The surface covered by this antibody Fv lay on a bacterial putative endonuclease. It comprised an arginine-rich helix, the loop following it, and parts of a nearby strand and a second helix.

Target: MKKSNVYLLTNKYNTVIYVGVTTDLVRRIYEHKTGVFRGFSYRYNCTKLVYYEEYSNMDMAIEREKQIKAGNRRRKEYLIRSTNPEWVDLAKEWLFPYV

Starting Fv: VH: DVQLKQSGSSLVQPSQSLSVTCTVSGFSLTKYAVHWVRQSPGKGLEWLGVIYQLGRTSYNAAFISRLSITKDNSKSQVFFKMNSLQARDTAIYYCARLGVYEQDGKYRDYWGQGTSVTVSS VL: DIQVTQTPSSLSASLGGKVTITCKTSQDVDYDMAWYQHKPGKGPRLLIHYADDLAPGIPSRFSGSGSGRDYSFSISNLEPEDIATYYCLQQRSPYTFGGGTKLEIK

Residues are numbered sequentially along each chain, not by an antibody scheme. All structures and outcomes here were computed rather than measured. Each trial edited the best design so far, called the parent sequence; since edits came in pairs, none was tested alone.

Trial 1 made light-chain p.Asp30Gly and p.Asp32Asn. The aspartates had formed salt bridges with target Arg74 and Arg81, respectively, and Asp32 had rested against target Tyr78. The predicted consequence was that binding worsened greatly. No reliable pose emerged, perhaps because the basic helix had lost two countercharges.

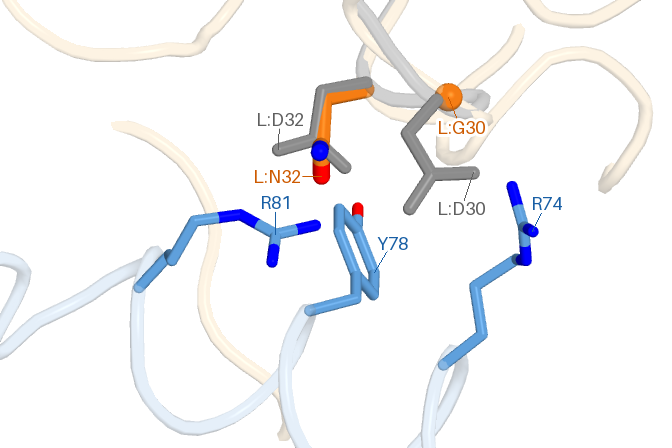
Light-chain p.Asp30Gly and p.Asp32Asn overlaid on the parent pose, with old side chains gray, new ones orange, and target Arg74, Tyr78 and Arg81 blue. The close-ups each come from a single predicted structure, whose polar contacts are dashed; the description keeps to bonds found in a majority of the models.

Trial 2 combined heavy-chain p.Gln53Ile with light-chain p.Tyr95Ser. The glutamine had touched target Thr83 and Leu90, hydrogen-bonding to the former's backbone; the tyrosine had grazed target Ser82. There was reason to expect neither stronger nor weaker binding, and the parent sequence stayed. Isoleucine only brushed the glutamine's partners and serine made no lasting contact, suggesting that neither original residue was essential.

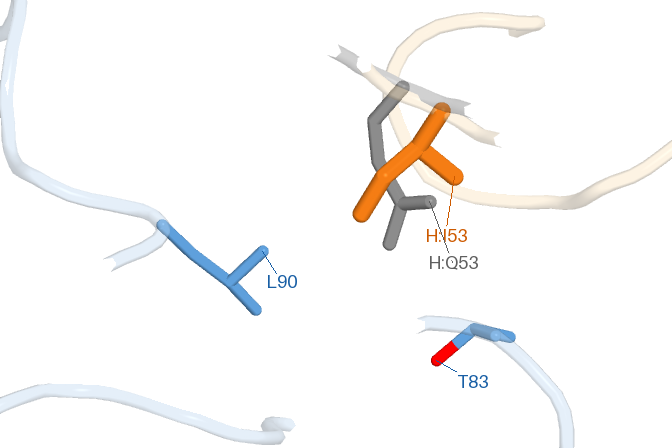
Heavy-chain p.Gln53Ile with target Thr83 and Leu90.

Trial 3 paired heavy-chain p.Leu54Asn with light-chain p.Tyr50Asp. The leucine had lain against target Val88 and Lys92, the tyrosine against target Arg75 and Tyr78. For this pair, predicted binding was far lower. The pose was uncertain; small polar side chains probably could not replace the lost packing surface.

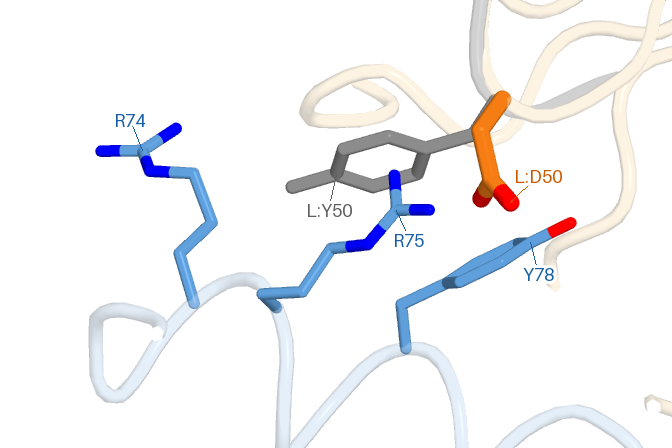
Light-chain p.Tyr50Asp overlaid on the parent pose, with target Arg74, Arg75 and Tyr78.

Trial 4 made heavy-chain p.Lys31Gln and p.Tyr52Phe. The lysine had touched target Tyr52 and paired with target Glu54; the heavy-chain tyrosine had contacted target Thr83 and Pro85. Placed in the parent sequence, these edits shifted predicted binding unfavorably. No dependable pose resulted, and losing either the charge or the hydroxyl could have been responsible.

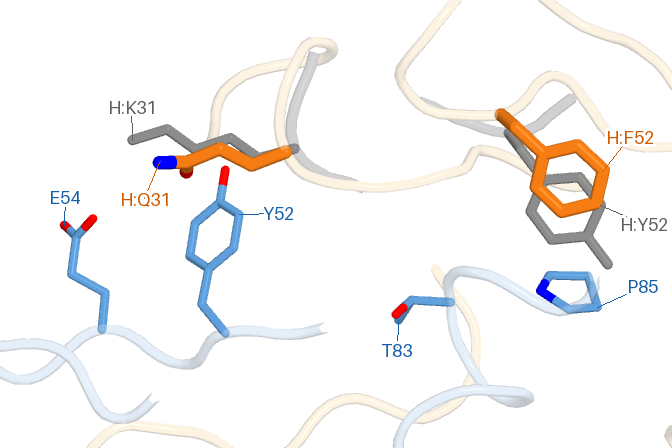
Heavy-chain p.Lys31Gln and p.Tyr52Phe with target Tyr52, Glu54, Thr83 and Pro85.

Trial 5 joined heavy-chain p.Tyr52Trp, at the contact with target Thr83 and Pro85, to light-chain p.Asp32Val, at the bridge to target Arg81. As far as predicted binding went, the pair was strongly detrimental. The Fv could not be placed confidently, possibly because valine lacked a charge or tryptophan crowded the loop.

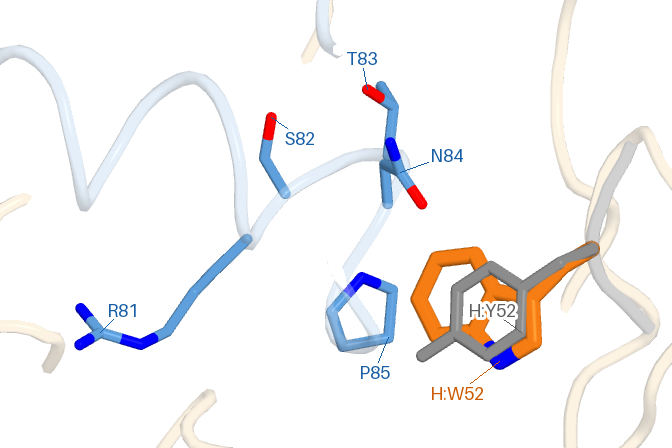
Heavy-chain p.Tyr52Trp with target Arg81 through Pro85.

Trial 6 introduced heavy-chain p.Leu54Lys and light-chain p.Tyr31Glu. The leucine had met target Val88 and Lys92, the tyrosine target Arg74. The consequence was a steep fall in modelled binding. New contacts were unresolved, but lysine may have suited neither the nonpolar valine nor the like charge beside it.

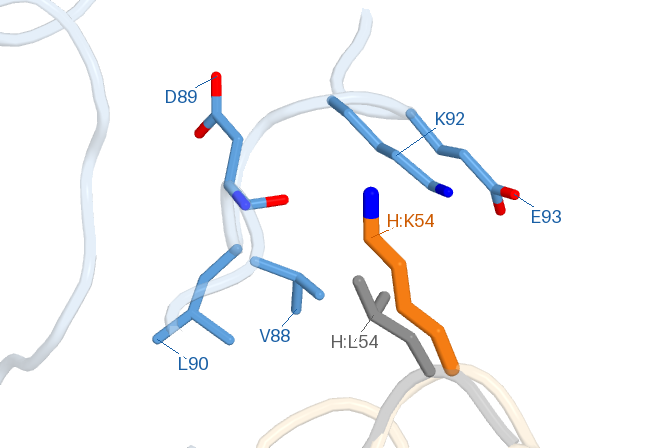
Heavy-chain p.Leu54Lys overlaid on the parent pose, near target Val88, Leu90 and Lys92.

Trial 7 made heavy-chain p.Lys31Arg and p.Val100Thr. The lysine had engaged target Tyr52 and Glu54, while the valine had lacked a consistent partner. There was reason to expect stronger binding, and both edits were carried forward. Arginine preserved the packing and salt bridge, and threonine brushed target Thr83. Arginine's flat, charged end may have fitted better, though the similar contacts hardly explained the gain.

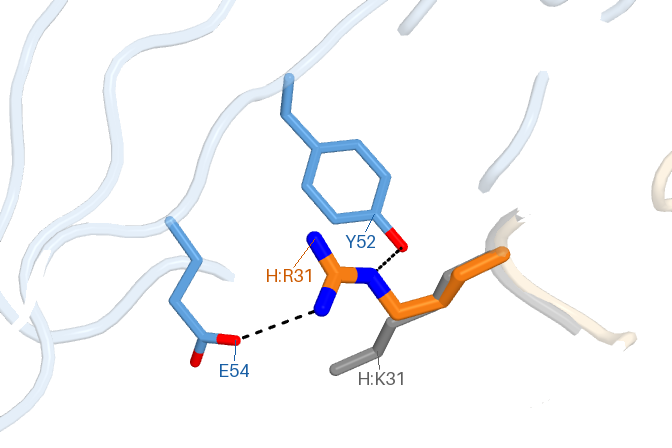
Heavy-chain p.Lys31Arg with target Tyr52 and Glu54.

Trial 8 tried heavy-chain p.Thr100Asp and p.Asp104Glu, where the old residues had grazed target Thr83 and Met60, respectively. For these edits, computed binding was much lower. No clear pose formed; one possible cost was burying a charge at heavy-chain position 100.

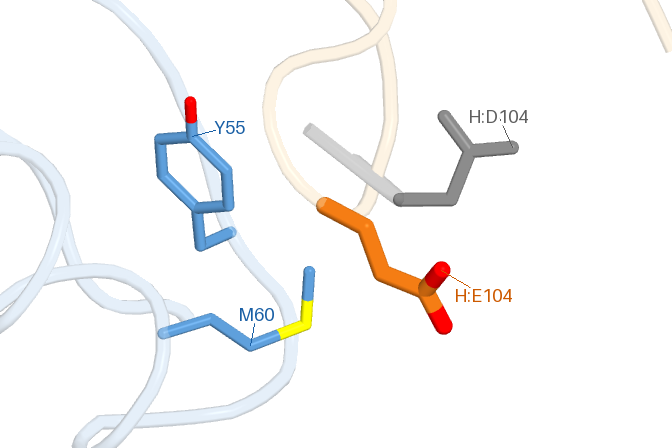
Heavy-chain p.Asp104Glu overlaid on the parent pose, with target Tyr55 and Met60.

Trial 9 made heavy-chain p.Tyr52Glu and p.Tyr101Pro. The first tyrosine had covered target Thr83 and Pro85, the second target Glu53, Arg64 and Leu79. In the parent sequence, the pair shifted predicted binding sharply downward. The pose was unreliable. Glutamate may have been a poor substitute for a ring against the loop, while proline's contribution could not be separated.

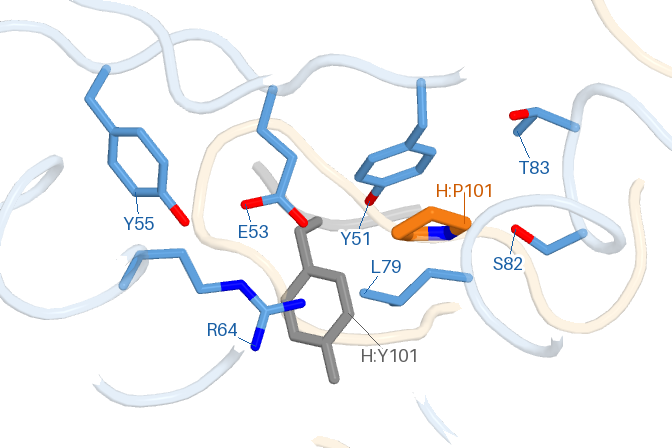
Heavy-chain p.Tyr101Pro near target Glu53, Arg64 and Leu79.

Trial 10 combined heavy-chain p.Asp104Ala with light-chain p.Tyr50Ile. The aspartate had skimmed target Met60; the tyrosine had spanned target Arg74, Arg75 and Tyr78. For expected binding, the pair was detrimental. Alanine found no steady partner, isoleucine missed target Arg75, and heavy-chain Tyr107 lost its hydrogen bond to target Tyr78. New hydrogen bonds elsewhere apparently did not offset reduced packing along the helix.

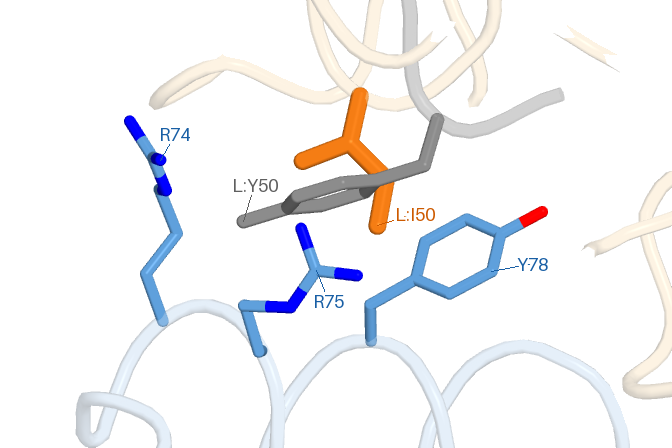
Light-chain p.Tyr50Ile with target Arg74, Arg75 and Tyr78.

Trial 11 made light-chain p.Asp32Asn and p.Tyr95Thr. The aspartate had engaged target Tyr78 and Arg81; the tyrosine had just reached target Ser82. In consequence, predicted binding worsened greatly, with no trustworthy pose. Because serine had been tolerated at light-chain position 95, the lost salt bridge seemed the likelier cause.

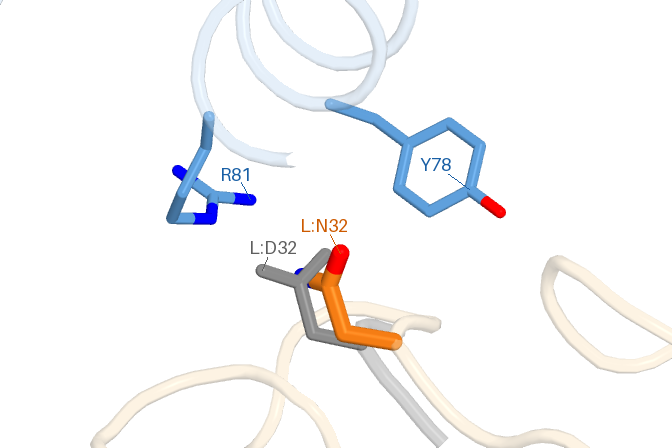
Light-chain p.Asp32Asn with target Tyr78 and Arg81.

Trial 12 paired heavy-chain p.Tyr107Arg with light-chain p.Asp53Asn. The tyrosine had hydrogen-bonded to target Tyr78, and the aspartate had bridged to target Arg75. There was reason to expect far weaker binding. The pose was unsettled, plausibly because both edits made the Fv more positive opposite a basic helix.

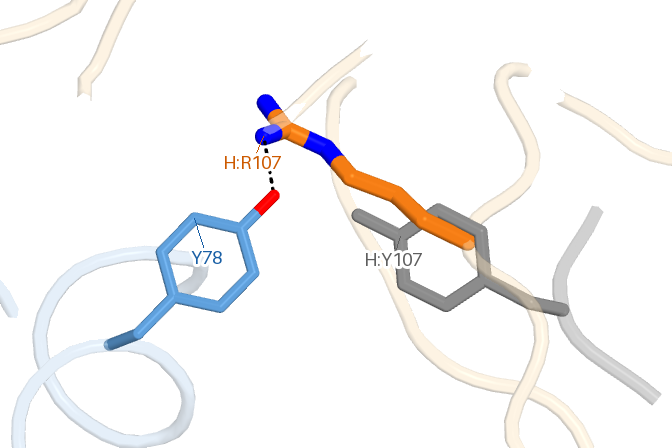
Heavy-chain p.Tyr107Arg with target Tyr78.

Trial 13 introduced heavy-chain p.Tyr107Phe and light-chain p.Tyr31Gln, replacing the hydrogen-bond partner of target Tyr78 and a ring against target Arg74. For these edits, predicted binding was about steady, and neither was kept. Phenylalanine grazed target Tyr78 and glutamine lost contact, while light-chain Asp30 gained a possibly compensating salt bridge to target Arg81.

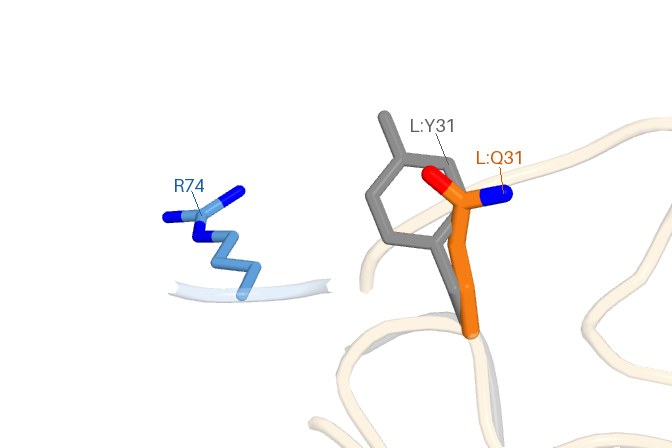
Light-chain p.Tyr31Gln with target Arg74.

Trial 14 combined heavy-chain p.Ala33Ile with light-chain p.Asp53Glu. The alanine had made no regular contact; the aspartate had paired with target Arg75. Placed in the parent sequence, the edits shifted predicted binding favorably, and both were retained. Isoleucine took over packing against target Thr83 from heavy-chain Tyr52, glutamate kept the bridge, and heavy-chain Tyr101 gained a hydrogen bond to target Arg75. Filling space while preserving charge probably helped.

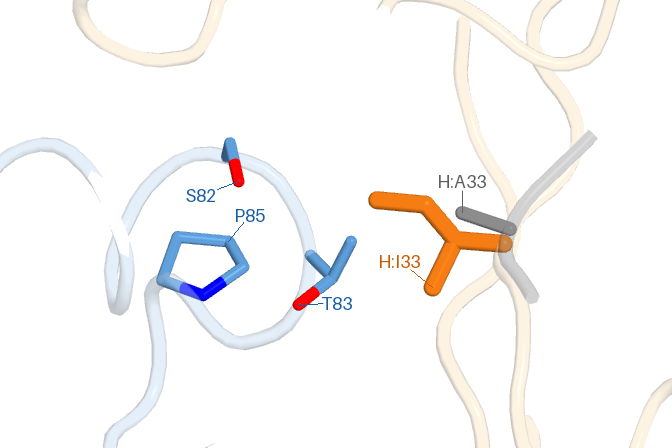
Heavy-chain p.Ala33Ile with target Ser82, Thr83 and Pro85.

Trial 15 made heavy-chain p.Tyr101Pro and p.Tyr107Trp. The first tyrosine had contacted target Glu53, Arg64, Arg75 and Leu79; the second had hydrogen-bonded to target Tyr78. As far as modelled binding went, the pair was beneficial, and it was carried forward. Proline met target Tyr51, Glu53 and Thr83, tryptophan covered target Tyr78, Leu79 and Ser82, and heavy-chain Asp104 gained hydrogen bonds to the backbone of target Glu54 and Ser56. The larger ring and a reshaped CDR-H3 loop likely fitted better, which also cast suspicion on the glutamate in trial 9.

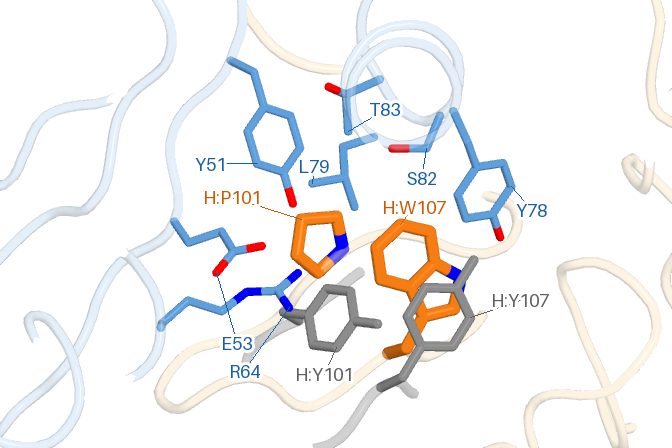
Heavy-chain p.Tyr101Pro and p.Tyr107Trp near target Tyr51, Glu53, Tyr78, Leu79 and Ser82.

Trial 16 joined heavy-chain p.Gln53Leu to light-chain p.Ser93Leu. The glutamine had bonded to the backbone of target Thr83 and touched target Val88; the serine by then had no stable contact. The predicted consequence was improved binding, and both edits stayed. The leucines settled against target Asn84 and Pro85, respectively, while heavy-chain Pro101 shifted onto target Leu79. Added nonpolar contact with the loop may have outweighed the lost hydrogen bond.

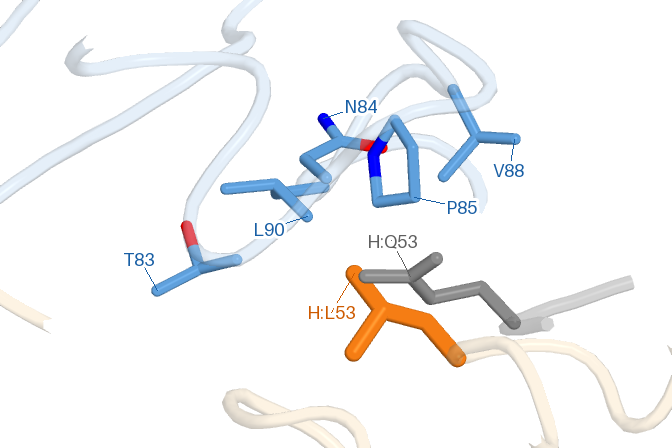
Heavy-chain p.Gln53Leu near target Thr83, Asn84, Pro85 and Val88.

Trial 17 paired heavy-chain p.Tyr52Asp with light-chain p.Tyr50Asp. The former ring had rested on target Pro85 and Glu86, the latter on target Arg74, Arg75 and Tyr78. There was reason to expect much weaker binding. No credible pose remained, suggesting that a short acid could not replace aromatic packing at one or both sites.

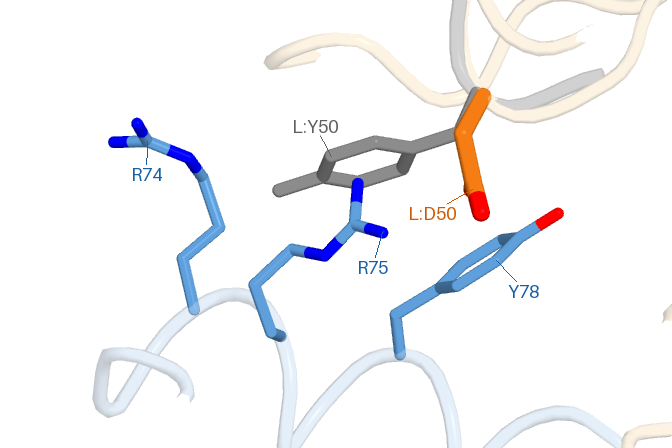
Light-chain p.Tyr50Asp overlaid on the parent pose, beside target Arg74, Arg75 and Tyr78.

The best design was that of trial 16, with a confidently modelled interface and far better predicted binding than the start. It carried heavy-chain p.Lys31Arg, p.Ala33Ile, p.Gln53Leu, p.Val100Thr, p.Tyr101Pro and p.Tyr107Trp, plus light-chain p.Asp53Glu and p.Ser93Leu.

Final Fv: VH: DVQLKQSGSSLVQPSQSLSVTCTVSGFSLTRYIVHWVRQSPGKGLEWLGVIYLLGRTSYNAAFISRLSITKDNSKSQVFFKMNSLQARDTAIYYCARLGTPEQDGKWRDYWGQGTSVTVSS VL: DIQVTQTPSSLSASLGGKVTITCKTSQDVDYDMAWYQHKPGKGPRLLIHYADELAPGIPSRFSGSGSGRDYSFSISNLEPEDIATYYCLQQRLPYTFGGGTKLEIK

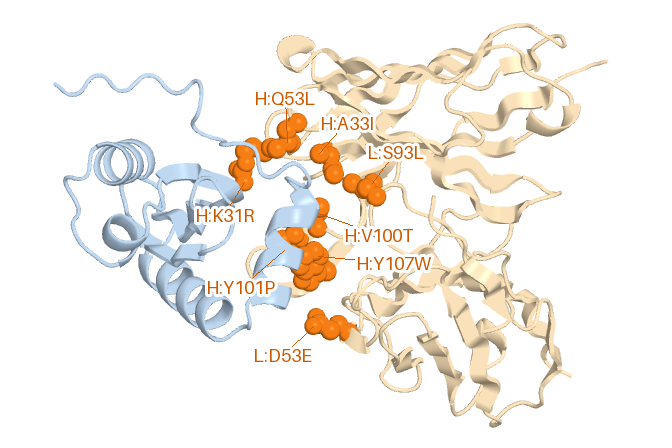
The final complex, with the target pale blue, the Fv pale orange, and side chains differing from the start as orange spheres.

Along the target's basic helix, the predictions favored acids at light-chain positions 32 and 53, facing target Arg81 and Arg75, and broad rings, light-chain Tyr50 and heavy-chain Trp107, around target Tyr78. Compact, uncharged heavy-chain Thr100 and Pro101 completed that face. Against the target's loop they favored heavy-chain Tyr52, together with aliphatic side chains at heavy-chain positions 33, 53 and 54 and light-chain position 93. At the strand, they favored heavy-chain Arg31 against target Tyr52. Within the limits of paired edits, they argued against neutralizing the light-chain acids, replacing heavy-chain Tyr52 or light-chain Tyr50, and placing charges at heavy-chain positions 54, 100 or 107.